The target was an FAD-binding oxidoreductase from Rudanella.

Target sequence: MLRIGFLGLCLVGSSLAGFGQKATVKRTPKTASSPLTYKGRVITVTSGGGFTGRSTSYSLQDDGRLYGKRSTDAGYALLGKQSAPNTRRVFWSLEDRCKIKTTQFDNPGNMYKAVSWRKGKEEYTVTWGSPKDSVPDSYEKFYSAFMATIPANMRLKK

Starting minibinder sequence: SKKKKIIEKLLKKYLKLFSKYFKDKELLDLVKDFVATATKILKTKGDDEALKLLKDKSEDELDDYKEFVKEHPKYNNKEVLKILEDIIKVAKEN

The predicted pose of the binder on its target:
Amino acid sequence: MLRIGFLGLCLVGSSLAGFGQKATVKRTPKTASSPLTYKGRVITVTSGGGFTGRSTSYSLQDDGRLYGKRSTDAGYALLGKQSAPNTRRVFWSLEDRCKIKTTQFDNPGNMYKAVSWRKGKEEYTVTWGSPKDSVPDSYEKFYSAFMATIPANMRLKK
Amino acid sequence: SKKKKIIEKLLKKYLKLFSKYFKDKELLDLVKDFVATATKILKTKGDDEALKLLKDKSEDELDDYKEFVKEHPKYNNKEVLKILEDIIKVAKEN
């Protein structure tokens, strides 16, 4: 039972760190409908890099609102709202199964995935993609499960 | 498995083909990274998980390449496109 509901998964966050990348999370005061200004918990999954260097992010707030943003977009778009039970499962999976708050893993490679958890100024990020080192398996599973909750018609095109 | 071996051959062909037509070190490094990552998945994951991950990563690679060549038409190559499409086809067919 428990094994099924949580997919046994985890991982990794915003990669705005380091020289040569966007290093700083910009917090701009906005309405409560923006993941940048939202005061509750926010999970963001990102994929990016490659030939274009572009990225796509999906942000789930703990009130269930789901936003998306491509690196080429001016801002976040509200995509829809996840059910309360599924939202709780996603947050529990990243917090308790993946243990993002105590995981240190930042190996982006040229094509990367990232998962982040944020509440206010508190943020944890895990980034992977490099063949040099493997992210804990739970993070690939978390990423896949997170993406599976997004209907195809809500997904941003690259 | 048979699918894993077919994909391994296609990955080698992808790298060889790309290196034949494109001499840009940065672009070749991206392809080498993709091939290394995909090969590690094939060697370390069970068949079903490996094929699912390979399908996802190869779709991302193909989409990224297609967007790139819109801005850089000189890198557009039908054989490169075909190899990526073939990897995806093998990874998603059962």

All structures and binding outcomes here were predicted by computation, and none was measured in the lab.

Trial 1 changed the binder's aspartate 64 to histidine, and the result was a large predicted loss in binding. From helix 3, Asp64 had rested against the target's Gly50 and Phe51, with hydrogen bonds to the backbone of Phe51 and Thr52 and to the Thr52 side chain. With histidine there, the binder could not be placed on the target reliably. A small carboxylate is well suited to accepting hydrogen bonds from a loop's amides and a nearby hydroxyl, and a bulkier, mostly neutral ring probably could not do the same. The starting design stayed as the template, the best design so far and the one on which the next swap was made.

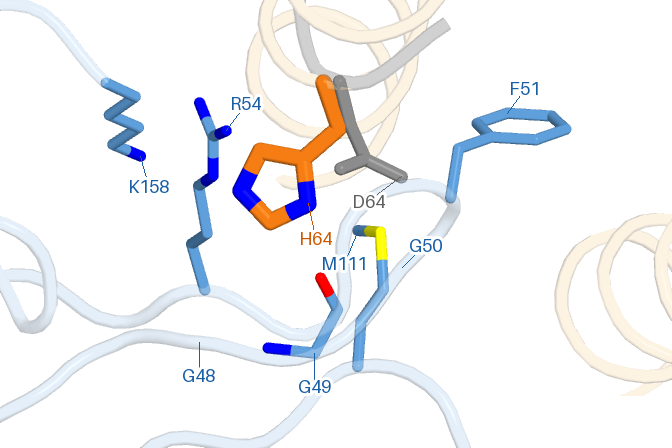
Binder aspartate 64 to histidine, with the old side chain in gray, the new one in orange, and target residues including Gly50, Phe51 and Arg54 in blue. Dashes in these pictures mark polar contacts in a single prediction; some don't hold up in repeat predictions, and the text doesn't count them.

In trial 2, swapping glutamate 61 to aspartate was predicted to impair binding severely. The binder's Glu61, also on helix 3, had lain against the target's Phe51, whereas the variant gave no dependable model of the complex. Aspartate keeps the charge and is only one methylene shorter, so negative charge alone was apparently not enough. The lost reach may have mattered, as may aspartate's weaker preference for helices. The swap was dropped.

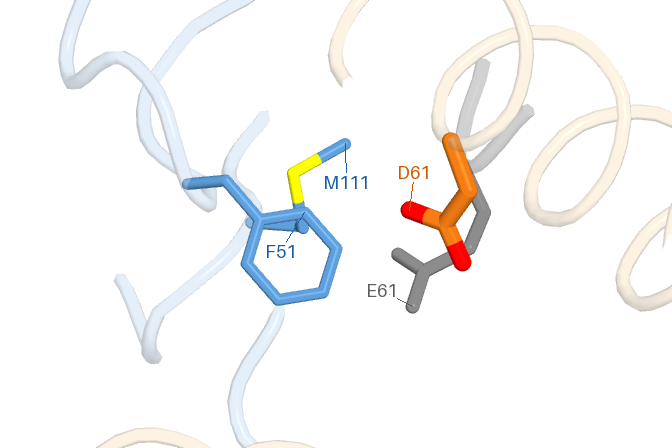
Binder glutamate 61 to aspartate, overlaid on the template's pose beside target Phe51 and Met111.

Trial 3 took aspartate 60 to asparagine and gave a predicted loss. Asp60 on binder helix 3 had formed a salt bridge with the target's Lys158. Asparagine has nearly the same shape but no charge, which suggested that the attraction was useful, although the variant's placement was too uncertain to show what Asn60 did. The template kept its aspartate.

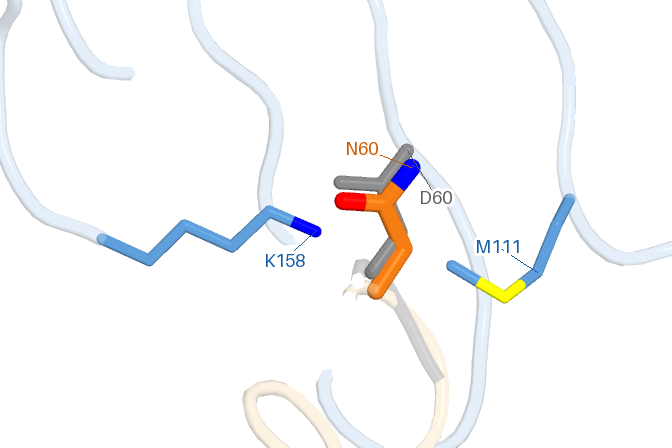
Binder aspartate 60 to asparagine, with target Met111 and Lys158.

Changing alanine 36 to leucine in trial 4 left predicted binding about the same. Ala36 on binder helix 2 had touched the target's Pro131, and leucine touched that same residue without finding another partner. The extra hydrophobic bulk seemed to have little to offer there, and the template was unchanged.

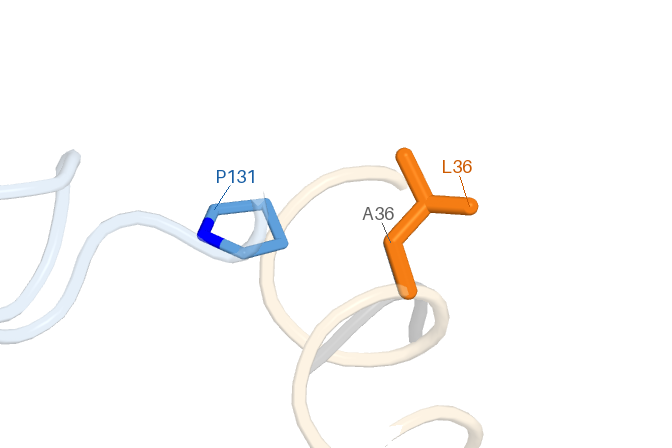
Binder alanine 36 to leucine, next to target Pro131.

Trial 5, phenylalanine 18 to leucine, was predicted to impair binding. Phe18 had reached from binder helix 1 to the target's Phe51, and no trustworthy bound arrangement emerged for the leucine variant. Leucine is still hydrophobic, but it is smaller and lacks a flat aromatic face, so it may have covered the target's ring less well. Phe18 was retained.

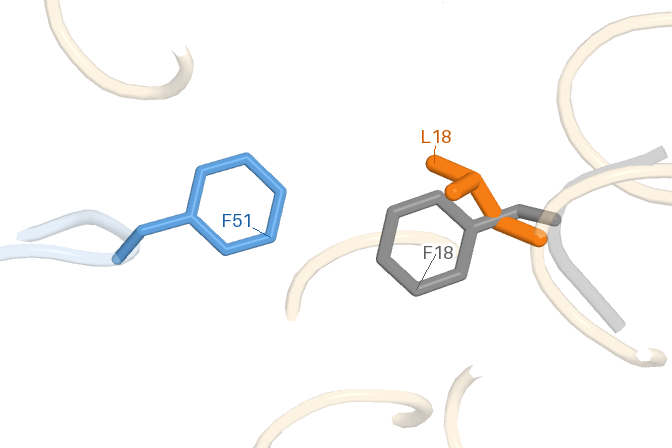
Binder phenylalanine 18 to leucine, superimposed on the template's pose with target Phe51.

Trial 6 swapped aspartate 33 to tyrosine, at a large predicted cost to binding. On binder helix 2, Asp33 had sat against the target's Asn110 and hydrogen bonded to its backbone. The tyrosine variant had no clear binding position, so its contacts could not be read. A plausible explanation was that a short acid could approach the loop backbone in a way that a long aromatic side chain could not. The swap was not kept.

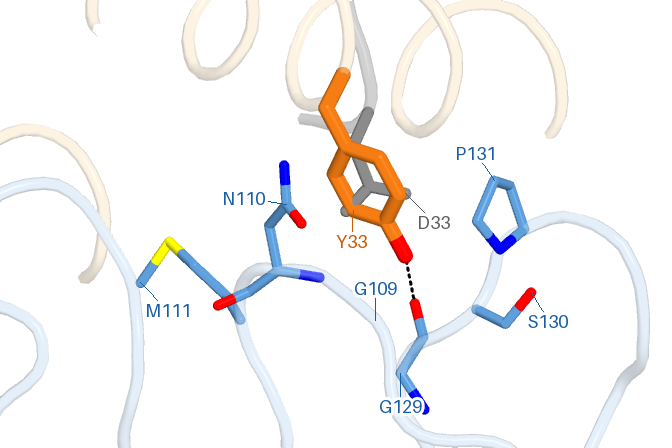
Binder aspartate 33 to tyrosine, among target residues including Asn110, Met111 and Pro131.

Trial 7 changed leucine 30 to isoleucine and produced a predicted gain. At this helix 2 position, both side chains met the target's Gly50, Phe51 and Asn110. The differences appeared nearby: the binder's Asp33 added a hydrogen bond to the side chain of target Asn110, while the binder's Leu27 lost its contact with target Phe51. Isoleucine has the same volume as leucine but branches closer to the backbone, and that may have seated the helix a little differently against the two target loops. The Ile30 design became the template.

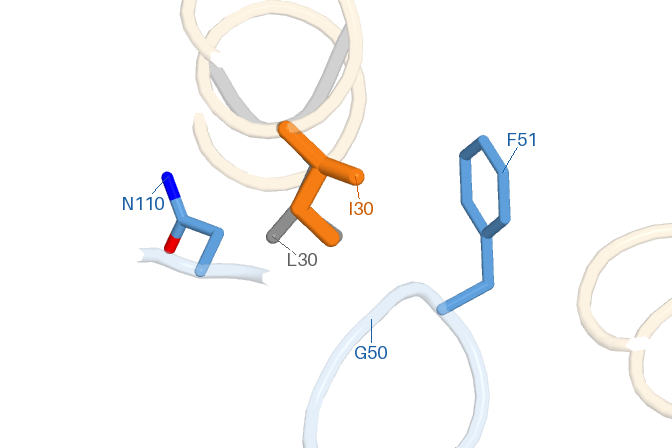
Binder leucine 30 to isoleucine, with target Gly50, Phe51 and Asn110.

With glutamate 61 to threonine, trial 8 brought a large predicted loss. The binder's Glu61 had been in contact with the target's Phe51, and the threonine variant could not be modelled on the target with any certainty. Threonine and the aspartate tried earlier differ in charge, but both are shorter than glutamate and less comfortable in a helix. Either shared feature could have accounted for the two results. The template kept Glu61.

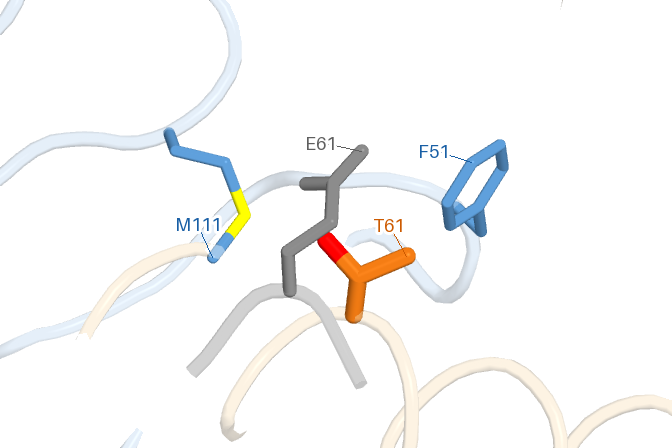
Binder glutamate 61 to threonine, overlaid on the template's pose near target Phe51 and Met111.

In trial 9, lysine 57 to aspartate was predicted to improve binding. In the template, Lys57 on binder helix 3 had made a salt bridge with the target's Glu140, but it also sat close to the positive charge of the target's Lys113. Asp57 gave up the Glu140 pairing and formed a salt bridge with Lys113 instead. Helix 2 gained contacts as well: binder Asp33 met target Pro131, binder Phe34 met target Met111, and binder Lys40 hydrogen bonded to the backbone of target Asp133. Turning a repulsion into an attraction probably helped the surfaces settle together. Asp57 joined Ile30 in the template.

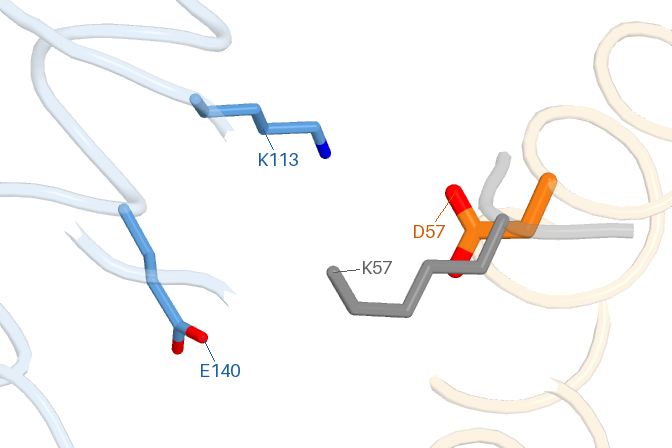
Binder lysine 57 to aspartate, with target Lys113 and Glu140.

Trial 10 changed aspartate 60 to tyrosine, for a predicted loss. By this stage the binder's Asp60 only grazed the target's Lys158. Tyr60 spread over the target's Ser47, Gly48, Met111 and Lys158, and hydrogen bonded to Lys158 and the Gly48 backbone. Binder Leu27 also returned to target Phe51, and binder Asp64 came against target Lys158.

These richer contacts did not explain the outcome. Both tyrosine and the earlier asparagine removed a negative charge, however, so attraction to this basic part of the target may have counted even without a close salt bridge. Asp60 stayed.

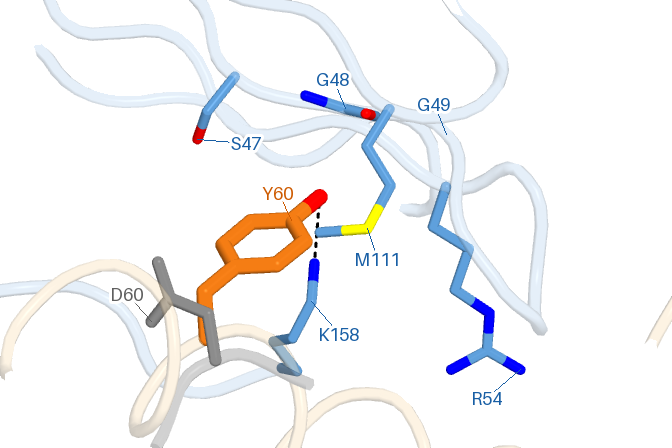
Binder aspartate 60 to tyrosine, with target residues including Ser47, Gly48, Met111 and Lys158.

Swapping isoleucine 30 to tyrosine in trial 11 was predicted to impair binding greatly. Tyr30 kept the same target partners, Gly50, Phe51 and Asn110, and added a hydrogen bond from its own backbone to Asn110. One helical turn away, though, the binder's Asp33 lost both its hydrogen bond to the Asn110 backbone and its contact with target Pro131. The large ring may have disturbed that neighbor's fit. This reading suited both swaps at position 30, since predicted binding rose when Asp33 gained a hydrogen bond and fell when it lost one. The template kept Ile30.

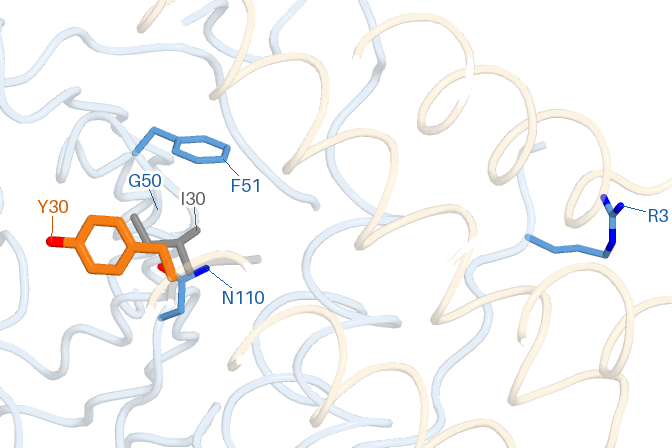
Binder isoleucine 30 to tyrosine, with target residues including Gly50, Phe51 and Asn110.

Trial 12 took aspartate 64 to threonine, and the predicted loss was large. The binder's Asp64 had still been nestled against target Gly50 and Phe51 and hydrogen bonded to Phe51 and Thr52, while the variant yielded no reliable complex. Threonine is small and polar, so bulk alone could not explain both this result and the histidine one. More likely, the loop needed the charge and geometry of the carboxylate itself. The swap was discarded.

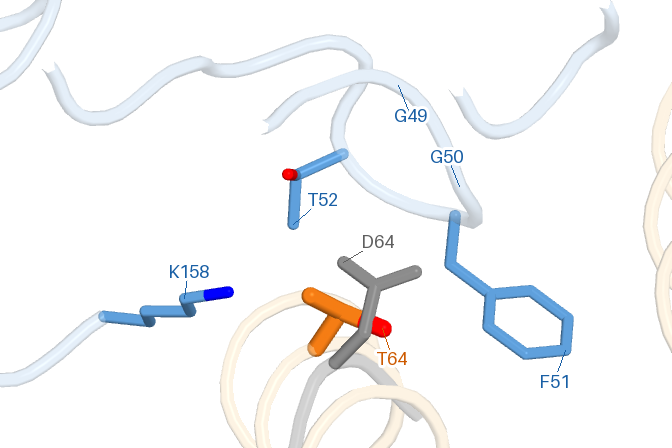
Binder aspartate 64 to threonine, beside target residues including Gly50, Phe51 and Thr52.

Trial 13, lysine 45 to phenylalanine, gave a predicted gain. From a binder loop, Lys45 had formed salt bridges with Asp137 and Glu140 on a target helix. Phe45 lay against both of those residues and the target's Lys141. Elsewhere, binder Ile30 picked up target Met111, binder Glu49 reached target Lys141, and binder Leu53 reached target Ser144, although binder Glu61 lost touch with target Phe51.

Exposed salt bridges are often worth little because water competes for the charges, and charged side chains have carbon stems that a ring can cover. That trade may have been favorable here. Phe45 was carried into the template.

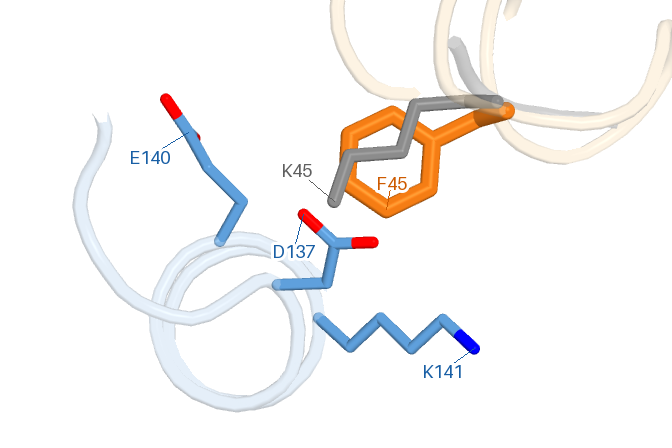
Binder lysine 45 to phenylalanine, with the earlier binder overlaid on the new pose beside target Asp137, Glu140 and Lys141.

In trial 14, changing leucine 53 to isoleucine was predicted to improve binding. Leu53 on binder helix 3 had rested on the target's Ser144, whereas Ile53 only brushed the target's Lys113, Glu140 and Ser144. The binder's Asp57 also ended up near the like charge of target Glu140, which would normally be unfavorable. The contacts offered no clear reason for the gain, but Ile53 entered the template.

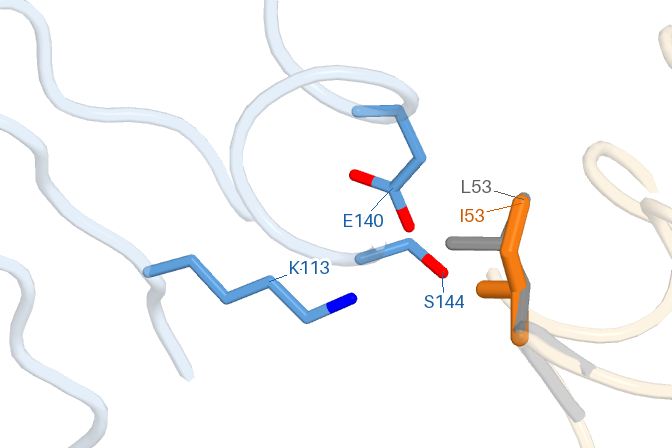
Binder leucine 53 to isoleucine, with target Lys113, Glu140 and Ser144.

Trial 15 swapped alanine 36 to serine and made no appreciable difference to predicted binding. Ser36 touched the target's Pro131 just as alanine had, and binder Leu27 regained contact with target Phe51. Since neither a small polar residue nor the larger leucine had shifted the outcome, position 36 appeared fairly tolerant. The template kept alanine.

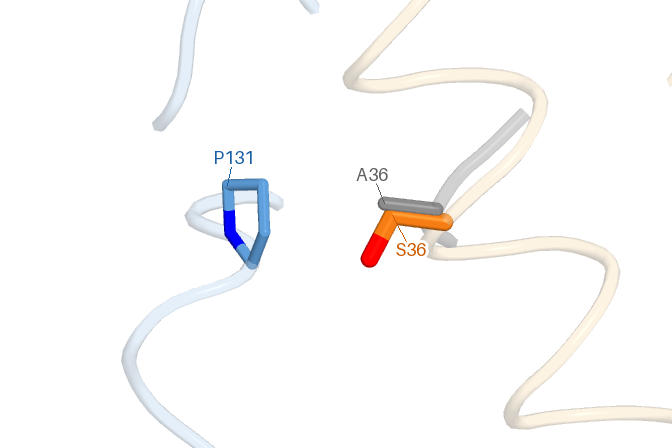
Binder alanine 36 to serine, next to target Pro131.

The best design overall was the one from trial 14, with a large predicted gain in binding over the start and a confidently modelled interface. It carried four swaps: leucine 30 to isoleucine, lysine 45 to phenylalanine, leucine 53 to isoleucine and lysine 57 to aspartate.

Final minibinder sequence: SKKKKIIEKLLKKYLKLFSKYFKDKELLDIVKDFVATATKILKTFGDDEALKILKDDSEDELDDYKEFVKEHPKYNNKEVLKILEDIIKVAKEN

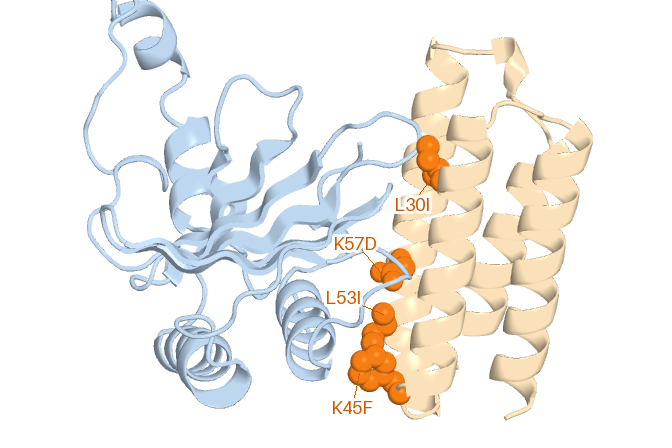
The whole final complex, with the target in pale blue, the binder in pale orange, and the side chains that differ from the start as orange spheres.

Taken together, the predictions favored a binder that surrounded the target's Phe51 with hydrophobic side chains and held the nearby loops with short acids. In the final model, the binder's Phe18, Ile30, Val31, Tyr65 and Phe68 gathered around that ring. Phenylalanine was preferred to leucine at 18, and isoleucine to leucine or tyrosine at 30, while the other three went untested. The acids were Asp64, hydrogen bonded to target Phe51 and Thr52, and Asp33, hydrogen bonded to target Asn110. Binder position 61, which ended up against target Met111, did best as a full-length glutamate.

Around that center, the predictions favored negative charge facing the target's basic residues, with binder Asp57 at Lys113 and binder Asp60 near Lys158. The final model also paired binder Asp56 with target Arg155, and binder Glu67 and Glu71 with target Arg54, though no trial probed these. Against the target helix bearing Asp137 to Ser144, phenylalanine was favored at binder position 45 and, for unclear reasons, isoleucine at 53. Position 36 accepted alanine, serine or leucine about equally. The changes predicted to impair binding, and so the ones to avoid, were replacing the aspartates at 33, 60 or 64, shortening Glu61, trading the ring at 18 for leucine, and putting a bulky tyrosine at 30.